# Side-chain replacements in an antibody Fv designed against RelE

The target is RelE, an mRNA-degrading toxin from Balneolaceae: MKIIYAISFKKDLSKINDRNTRQQIKRAIQKAKKVDDFKKITNIKSIKGEKNAFRLRAGDYRIGLYLHEDTLELVRVAHRKDIYRLFP

The starting binder is an antibody Fv: VH: QVQLVQSGAEVKKPGASVKVSCKASGYTFTDYWMQWVRQAPGQGLEWMGEINPKNGNTEYTENFKDRVTMTRDTSTSTVYMELSSLRSEDTAVYYCARTDQGLPGKEAFDVWGQGTLVTVSS VL: DIQMTQSPSSLSASVGDRVTITCGASENILKFLNWYQQKPGKAPKLLIYGASKLEDGVPSRFSGSGSGTDFTLTISSLQPEDFATYYCQNTYLSPLTFGQGTKVEIK

In silico complex, binder last:
Amino acid sequence: MKIIYAISFKKDLSKINDRNTRQQIKRAIQKAKKVDDFKKITNIKSIKGEKNAFRLRAGDYRIGLYLHEDTLELVRVAHRKDIYRLFP
Amino acid sequence: QVQLVQSGAEVKKPGASVKVSCKASGYTFTDYWMQWVRQAPGQGLEWMGEINPKNGNTEYTENFKDRVTMTRDTSTSTVYMELSSLRSEDTAVYYCARTDQGLPGKEAFDVWGQGTLVTVSS
Amino acid sequence: DIQMTQSPSSLSASVGDRVTITCGASENILKFLNWYQQKPGKAPKLLIYGASKLEDGVPSRFSGSGSGTDFTLTISSLQPEDFATYYCQNTYLSPLTFGQGTKVEIK
């Protein structure tokens, strides 16, 4: 899958001080990048009432993204308790 | 006084294993991750991996993941690094160092052991 | 993996000189960079963490600057005890890679 990083995602990521958390986020993105079909991505959930919006799990964190054909637009990243307020 | 004391120098033959100990004192052992770094003669520093002494979780570099095992004993505040299938290229000084990953913004190897020379020769 | 590249590999300087060592990261590591000093036969000693924060007990002639991919360690007035090899280190992502080292010698 192709990956686009929104400015908001980069800003969110820069606030994460825990290296293990950053590593888990990187691994989740790399795993999604390696598959050739969105349907093969595990640990992802659709968002009720939103077309093409999803949350990808990275440990206790969630990556809010939009799917555009073969491209994932990463928009936000936050702790699972906070992501629902930030994305979509 | 915060201190890391390592086991003594070792001489090994190719194909053998070595187990280096690192005993911590002067602080709460489980509050700091333990790092292992090696340095071949005349060379720079190479990070090998780390262990969380609270739960025993480890991470190793790709170069070592098939040959290295890190363990800990919380009752003695000691971390062990075992390197198997030794080669002459493994001749180095092996350091342990601690890192406070519980405090945001400081991830630094602030206390180091004295180092353990491991010599691998035929 | 994030590669750390130091420059120069070695330098000679006189007591009292201003010494500058650079460290480049192969990708953006924000401010997650440390500096260490190592004297022959000794373990490394932490000087600077978080790119610019001075470790307790380290002389104020040492300073660090930079963010992203370009970092600098400065010794404002070199002292005889500053003969050592200096290493930068990435702590942004594993592996926690070190630069190759910069050896500082007295003229």

The site is largely helical and rich in positive charge. At the start, the target's Arg19 forms salt bridges with H:Glu50 and H:Glu107, and its Arg27 with H:Glu59. The light chain lies against the target's Ser14, Arg19, Arg22, Gln23 and Lys26. H: and L: mark the binder's heavy and light chains, each numbered sequentially, and residues without a prefix belong to the target.

Every structure and binding effect here is computed, and none is measured. Each trial is built on and compared with the best design so far, called the template.

## Trial 1: L:Tyr92→Gln

What happens when glutamine takes this place in CDR-L3? The replacement is predicted to be very harmful. The tyrosine rests against Arg22 and hydrogen-bonds to it through the backbone, whereas the variant has no reliable pose. Glutamine has the same backbone atoms, so the missing ring is the likelier cause: aromatic faces pair well with arginine's flat, charged tip.

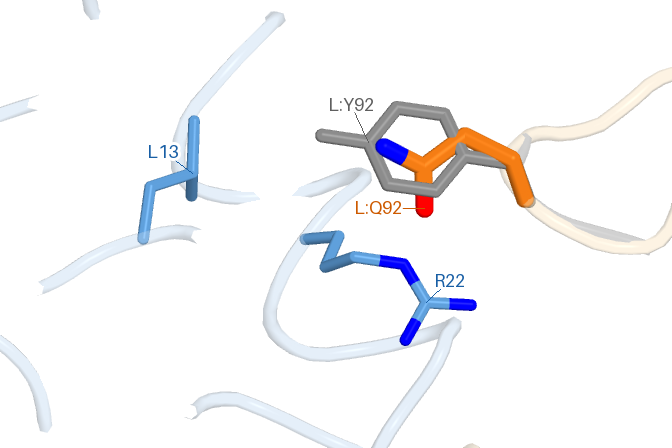
L:Tyr92→Gln is overlaid on the template's pose near Leu13 and Arg22, with the old side chain gray, the new one orange and target residues blue. Only one of the repeated predictions is pictured each time, with dashes for its possible hydrogen bonds; the text counts only contacts that most of the models share.

## Trial 2: L:Phe32→Ile

How does isoleucine compare with phenylalanine in CDR-L1? It is predicted to diminish binding sharply. L:Phe32 also lies against Arg22, and with isoleucine the Fv cannot be placed with confidence. Both side chains are hydrophobic, which suggests that the ring's shape matters too.

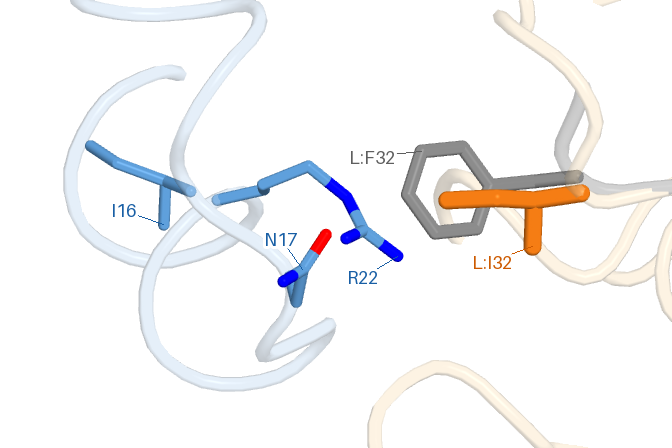
L:Phe32→Ile is shown with Ile16, Asn17 and Arg22.

## Trial 3: L:Phe32→Gln + L:Tyr92→Leu

What if both positions change together? The pair is computed to be strongly unfavorable. Both rings that touch Arg22 are gone, and no dependable pose emerges. This fits the earlier trials, though the effects of the replacements cannot be separated.

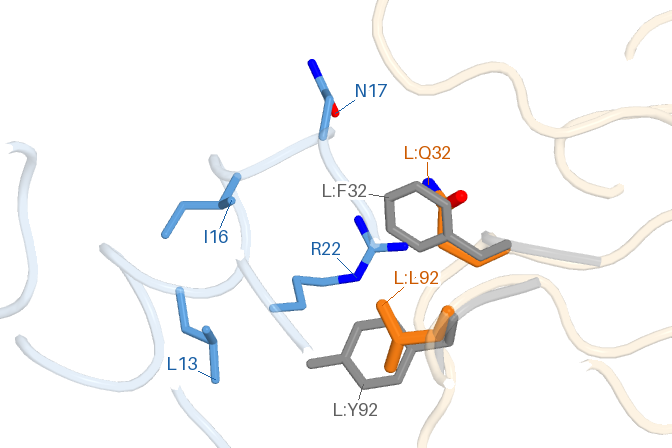
L:Phe32→Gln + L:Tyr92→Leu is overlaid on the template's pose near Leu13, Asn17 and Arg22.

## Trial 4: L:Phe32→Leu + L:Leu93→Gly

How does the Fv respond to these replacements in CDR-L1 and CDR-L3? They are predicted to be very harmful, and the pose is again uncertain. Besides the ring against Arg22, the variant gives up the leucine side chain that covers Arg22, Gln23 and Lys26. Either loss could be responsible. The starting design remains the template.

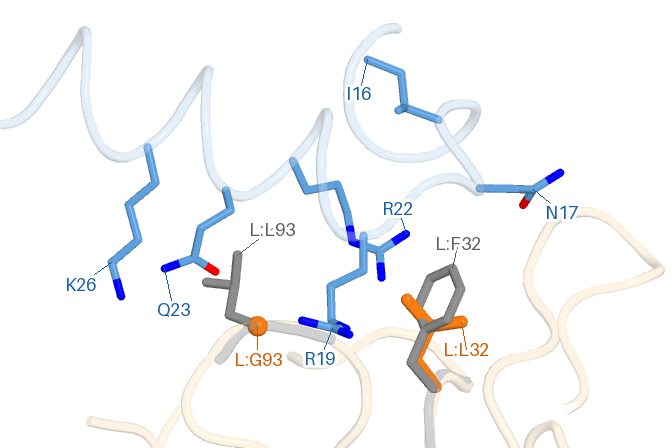
L:Phe32→Leu + L:Leu93→Gly is overlaid on the template's pose near Arg22, Gln23 and Lys26.

## Trial 5: L:Leu30→Trp + L:Lys31→Phe

What do neighboring aromatics do in CDR-L1? Together they are predicted to boost binding, and both enter the template. L:Leu30 touches Ser14, but in a shifted pose the tryptophan reaches Tyr5, Phe9, Lys10 and Leu13, a largely hydrophobic patch suited to its broad ring. Position L:31 has no lasting contact before or after.

H:Gly105 gains a backbone hydrogen bond to Asn17, and H:Glu107 a salt bridge to Arg22. H:Glu59 loses Arg27, and L:Ser94 its backbone bond to Gln23. The tryptophan's packing is a plausible explanation, but neither replacement is tested alone.

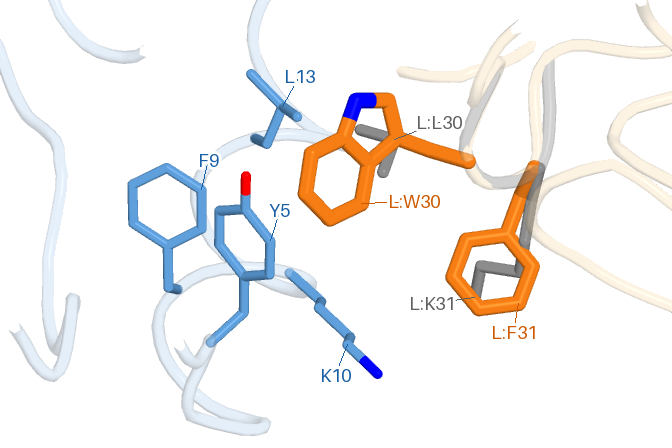
L:Leu30→Trp + L:Lys31→Phe is shown with Tyr5, Phe9, Lys10 and Leu13, the old binder overlaid on the new pose.

## Trial 6: L:Phe32→Met

How does methionine fare here on the new template? It is computed to be highly unfavorable. The phenylalanine now contacts Ser14 as well as Arg22, and the variant has no trustworthy pose. A flexible hydrophobic chain apparently stands in for the ring no better than a branched one.

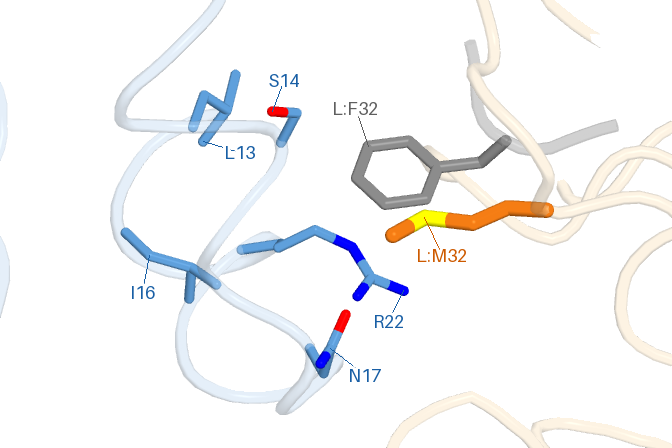
L:Phe32→Met is shown with Leu13, Ser14 and Arg22.

## Trial 7: H:Glu107→Val + L:Phe32→Asp

What follows from removing an acid in CDR-H3 and adding one in CDR-L1? Binding is predicted to diminish greatly, and the Fv's placement is uncertain. Valine cannot keep the glutamate's salt bridge to Arg22, and aspartate lacks the ring that meets Ser14 and Arg22. Since losing that ring is costly by itself, the valine's share is unknown.

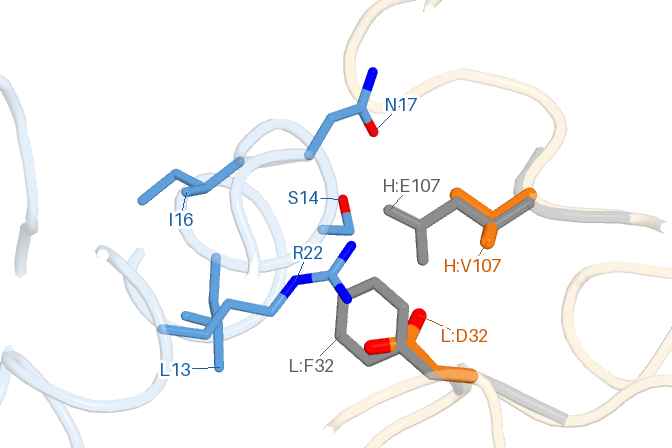
H:Glu107→Val + L:Phe32→Asp is overlaid on the template's pose near Ser14, Asn17 and Arg22.

## Trial 8: H:Glu107→Asp + L:Tyr92→Trp

What about a shorter acid with a larger ring? The combination is predicted to be helpful and becomes the template. Aspartate keeps the salt bridge to Arg22. Tryptophan retains the tyrosine's packing and backbone bond there and also reaches Leu13, although H:Glu59 loses a salt bridge it has been making with Arg19. Added hydrophobic contact with Arg22's partners preserved may explain the gain, but the credit belongs to the pair.

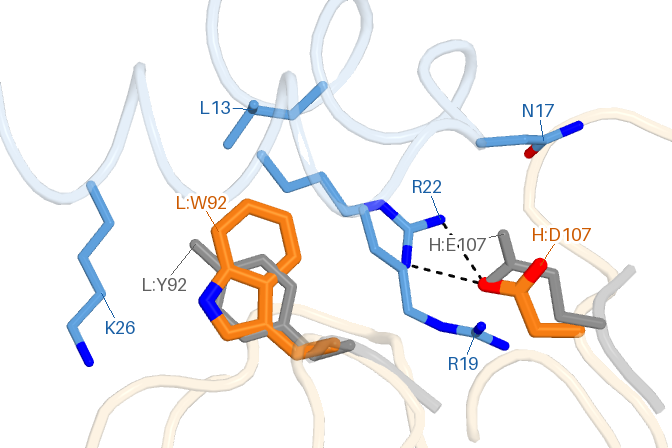
H:Glu107→Asp + L:Tyr92→Trp is shown with Leu13, Arg19 and Arg22.

## Trial 9: H:Leu103→Tyr + L:Leu96→Gln

What comes of exchanging a leucine in each CDR3 loop? The result is computed to be strongly unfavorable. H:Leu103 only grazes Asn17, while L:Leu96 rests against Arg19, and neither successor holds a contact. The Fv shifts, bringing H:Trp33 to Arg19, Asn20 and Gln23. It loses the links from H:Gly105 to Ser14, L:Glu27 to Lys26 and L:Thr91 to Arg22. Nonpolar support for Arg19 may help hold the pose, though the tyrosine could also be at fault.

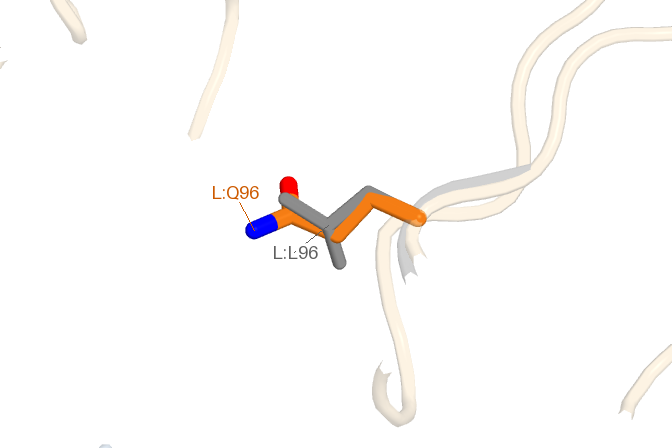
L:Leu96→Gln is shown with the old binder overlaid on the new pose and no target residue close enough to draw.

## Trial 10: H:Asp107→Asn + L:Thr91→Ser

What is the effect of these close chemical relatives? They are predicted to be harmful. Serine keeps the threonine's backbone hydrogen bond to Arg22, but neutral asparagine merely brushes Asn17 and Arg22, without the aspartate's salt bridge. The lost charge is the likelier cause, although serine is not tested separately.

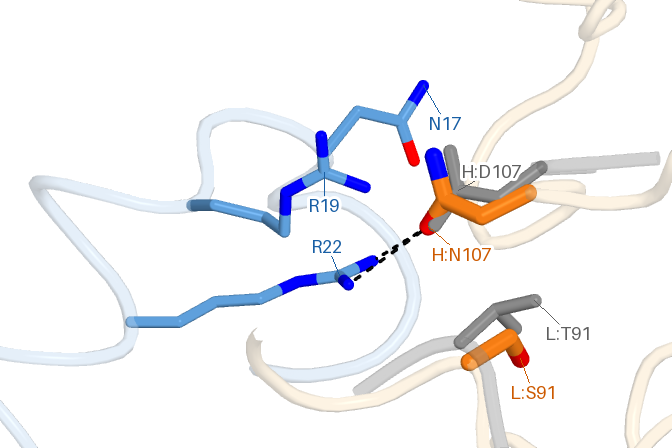
H:Asp107→Asn + L:Thr91→Ser is shown with Asn17, Arg19 and Arg22.

## Trial 11: L:Lys53→Asn

What does asparagine do in CDR-L2? It is predicted to diminish binding severely. Neither residue has a persistent target contact, yet the pose moves. H:Gln101 meets Arg19, H:Pro104 meets Asn17 and H:Asp107 pairs with Lys26, while the links from H:Gly105 to Ser14, L:Glu27 to Lys26 and L:Trp30 to Phe9 disappear. The contacts do not explain why this replacement moves the Fv.

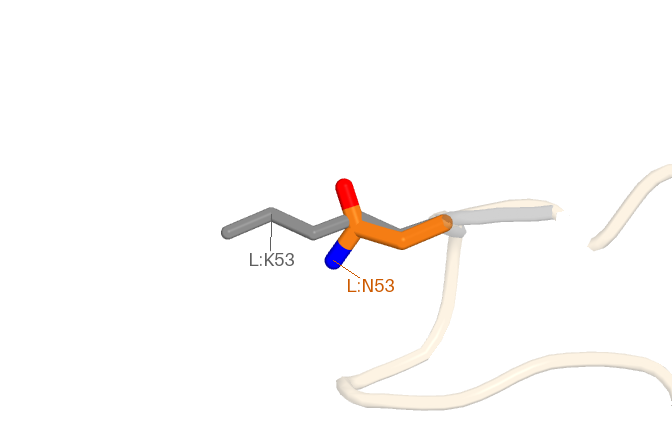
L:Lys53→Asn is shown with the old binder overlaid on the new pose and no target residue near enough to draw.

## Trial 12: H:Thr99→Leu

How does leucine fare at the base of CDR-H3? It is computed to be favorable and joins the template. The threonine has no stable contact, and the leucine only skims Arg19, but nearby H:Gln101 gains a hydrogen bond to the backbone of Asn17. The benefit may therefore come indirectly, through the positioning of the loop.

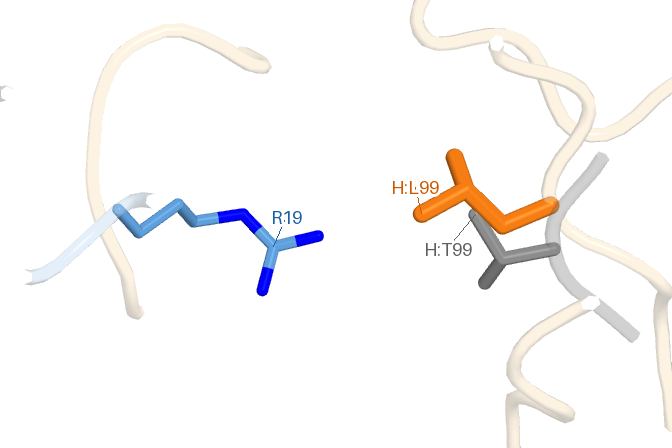
H:Thr99→Leu is shown with Arg19.

## Trial 13: H:Trp33→Pro

What happens when proline replaces tryptophan in CDR-H1? The change is predicted to boost binding and is carried forward. Neither residue contacts the target consistently, but H:Glu59 regains its salt bridge to Arg19. Less bulk or a stiffer backbone may help the neighboring loops settle, though the contacts do not establish this.

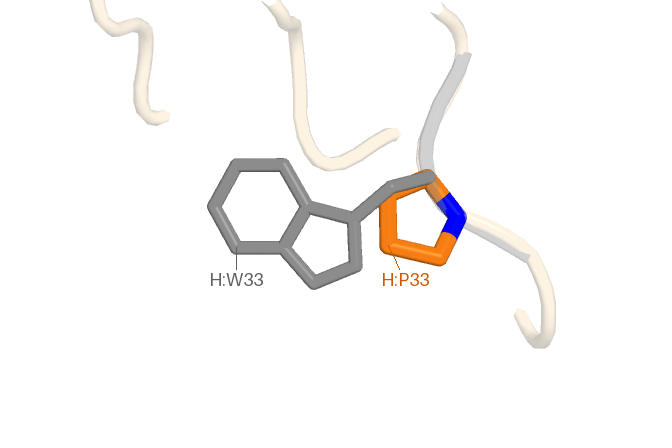
H:Trp33→Pro is shown with no target residue close enough to draw.

## Trial 14: H:Glu59→Lys

What does reversing this charge in CDR-H2 do? It is predicted to be harmless, with no clear gain, so the template keeps glutamate. The salt bridge to Arg19 vanishes, and lysine finds no regular partner. That bridge seems dispensable, perhaps because H:Glu50 also pairs with Arg19, so it is unlikely to explain the previous trial's gain by itself.

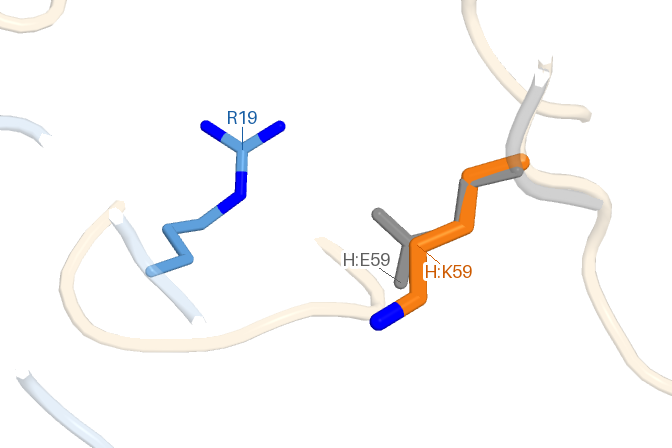
H:Glu59→Lys is shown with Arg19.

## Trial 15: L:Ser94→Glu

How does an extra acid in CDR-L3 suit this positively charged site? It is computed to be very unfavorable. Serine hydrogen-bonds to Arg19, whereas glutamate ends up with a backbone bond to Gln30 in a displaced pose. H:Asp107 pairs with Lys26, L:Glu27 pairs with Lys33 and H:Gln101 moves from Asn17 to Arg19, which H:Glu59 releases. Glutamate may be too long for this spot, or too close to the other acids around Arg19.

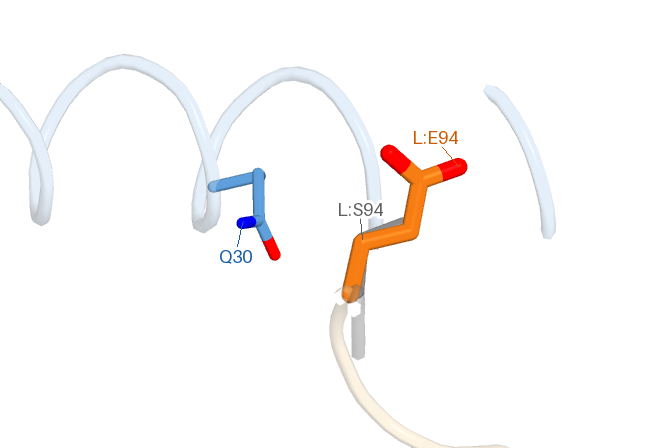
L:Ser94→Glu is shown with Gln30, the old binder overlaid on the new pose.

## Trial 16: L:Leu93→Met

How does methionine compare with leucine in CDR-L3? Binding is predicted to diminish. Methionine keeps the leucine's contacts with Arg22 and Gln23 and extends to Lys26, so the contacts do not account for the decline. Leucine's compact, less flexible shape may simply fit better.

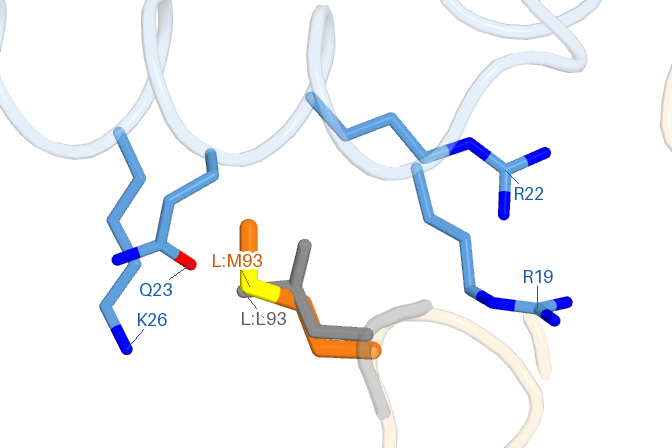
L:Leu93→Met is shown with Arg22, Gln23 and Lys26.

## Trial 17: H:Gln101→Asn + L:Leu96→Tyr

What results from a shorter amide in CDR-H3 and a ring in CDR-L3? The pair is predicted to be very harmful, and the Fv adopts a different pose. The glutamine's packing and hydrogen bond at Asn17 give way to asparagine lying against Arg19, with a backbone bond to Arg22. The leucine's contact with Arg19 is lost, and tyrosine only grazes Lys26. Too little reach at H:101 or too much bulk at L:96 could be responsible.

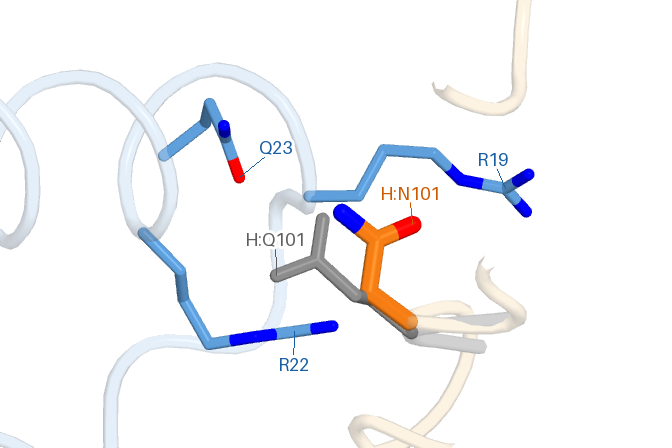
H:Gln101→Asn is shown with Arg19, Arg22 and Gln23, the old binder overlaid on the new pose.

## The final design

The best design overall is the template from trial 13: VH: QVQLVQSGAEVKKPGASVKVSCKASGYTFTDYPMQWVRQAPGQGLEWMGEINPKNGNTEYTENFKDRVTMTRDTSTSTVYMELSSLRSEDTAVYYCARLDQGLPGKDAFDVWGQGTLVTVSS VL: DIQMTQSPSSLSASVGDRVTITCGASENIWFFLNWYQQKPGKAPKLLIYGASKLEDGVPSRFSGSGSGTDFTLTISSLQPEDFATYYCQNTWLSPLTFGQGTKVEIK

It carries H:Trp33→Pro + H:Thr99→Leu + H:Glu107→Asp + L:Leu30→Trp + L:Lys31→Phe + L:Tyr92→Trp. It is predicted to bind far better than the start, with a confidently modelled interface in which L:Phe31 now rests against Lys10 and Ser14.

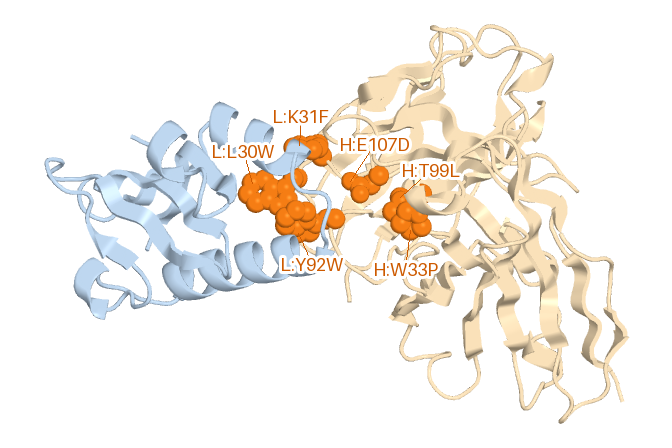
The final complex has the target in pale blue, the binder in pale orange and the side chains that differ from the start as orange spheres.

## What this target wants from a binder

The predictions favor surrounding Arg22 with rings and a negative charge: phenylalanine at L:32, an aromatic such as tryptophan at L:92, and an acid at H:107. Leucine at L:93 and the backbone of L:Thr91 complete this group. They also favor the aromatic pair L:Trp30 and L:Phe31 along the surface formed by Tyr5, Phe9, Lys10, Leu13 and Ser14.

At Arg19, the favored arrangement combines H:Glu50, a small hydrogen-bonding serine at L:94 and leucine at L:96, while the acid at H:59 appears optional. CDR-H3 meets Asn17 through H:Gln101 and Ser14 through H:Pro104 and H:Gly105, and L:Glu27 pairs with Lys26. Leucine at H:99 and proline at H:33 are favored despite little or no direct contact.

The predictions argue against non-aromatic residues at L:32 or L:92, glutamate at L:94, methionine at L:93 and asparagine at L:53. Neutralizing H:107 or replacing L:Leu96 also looks risky, though that evidence comes only from paired replacements.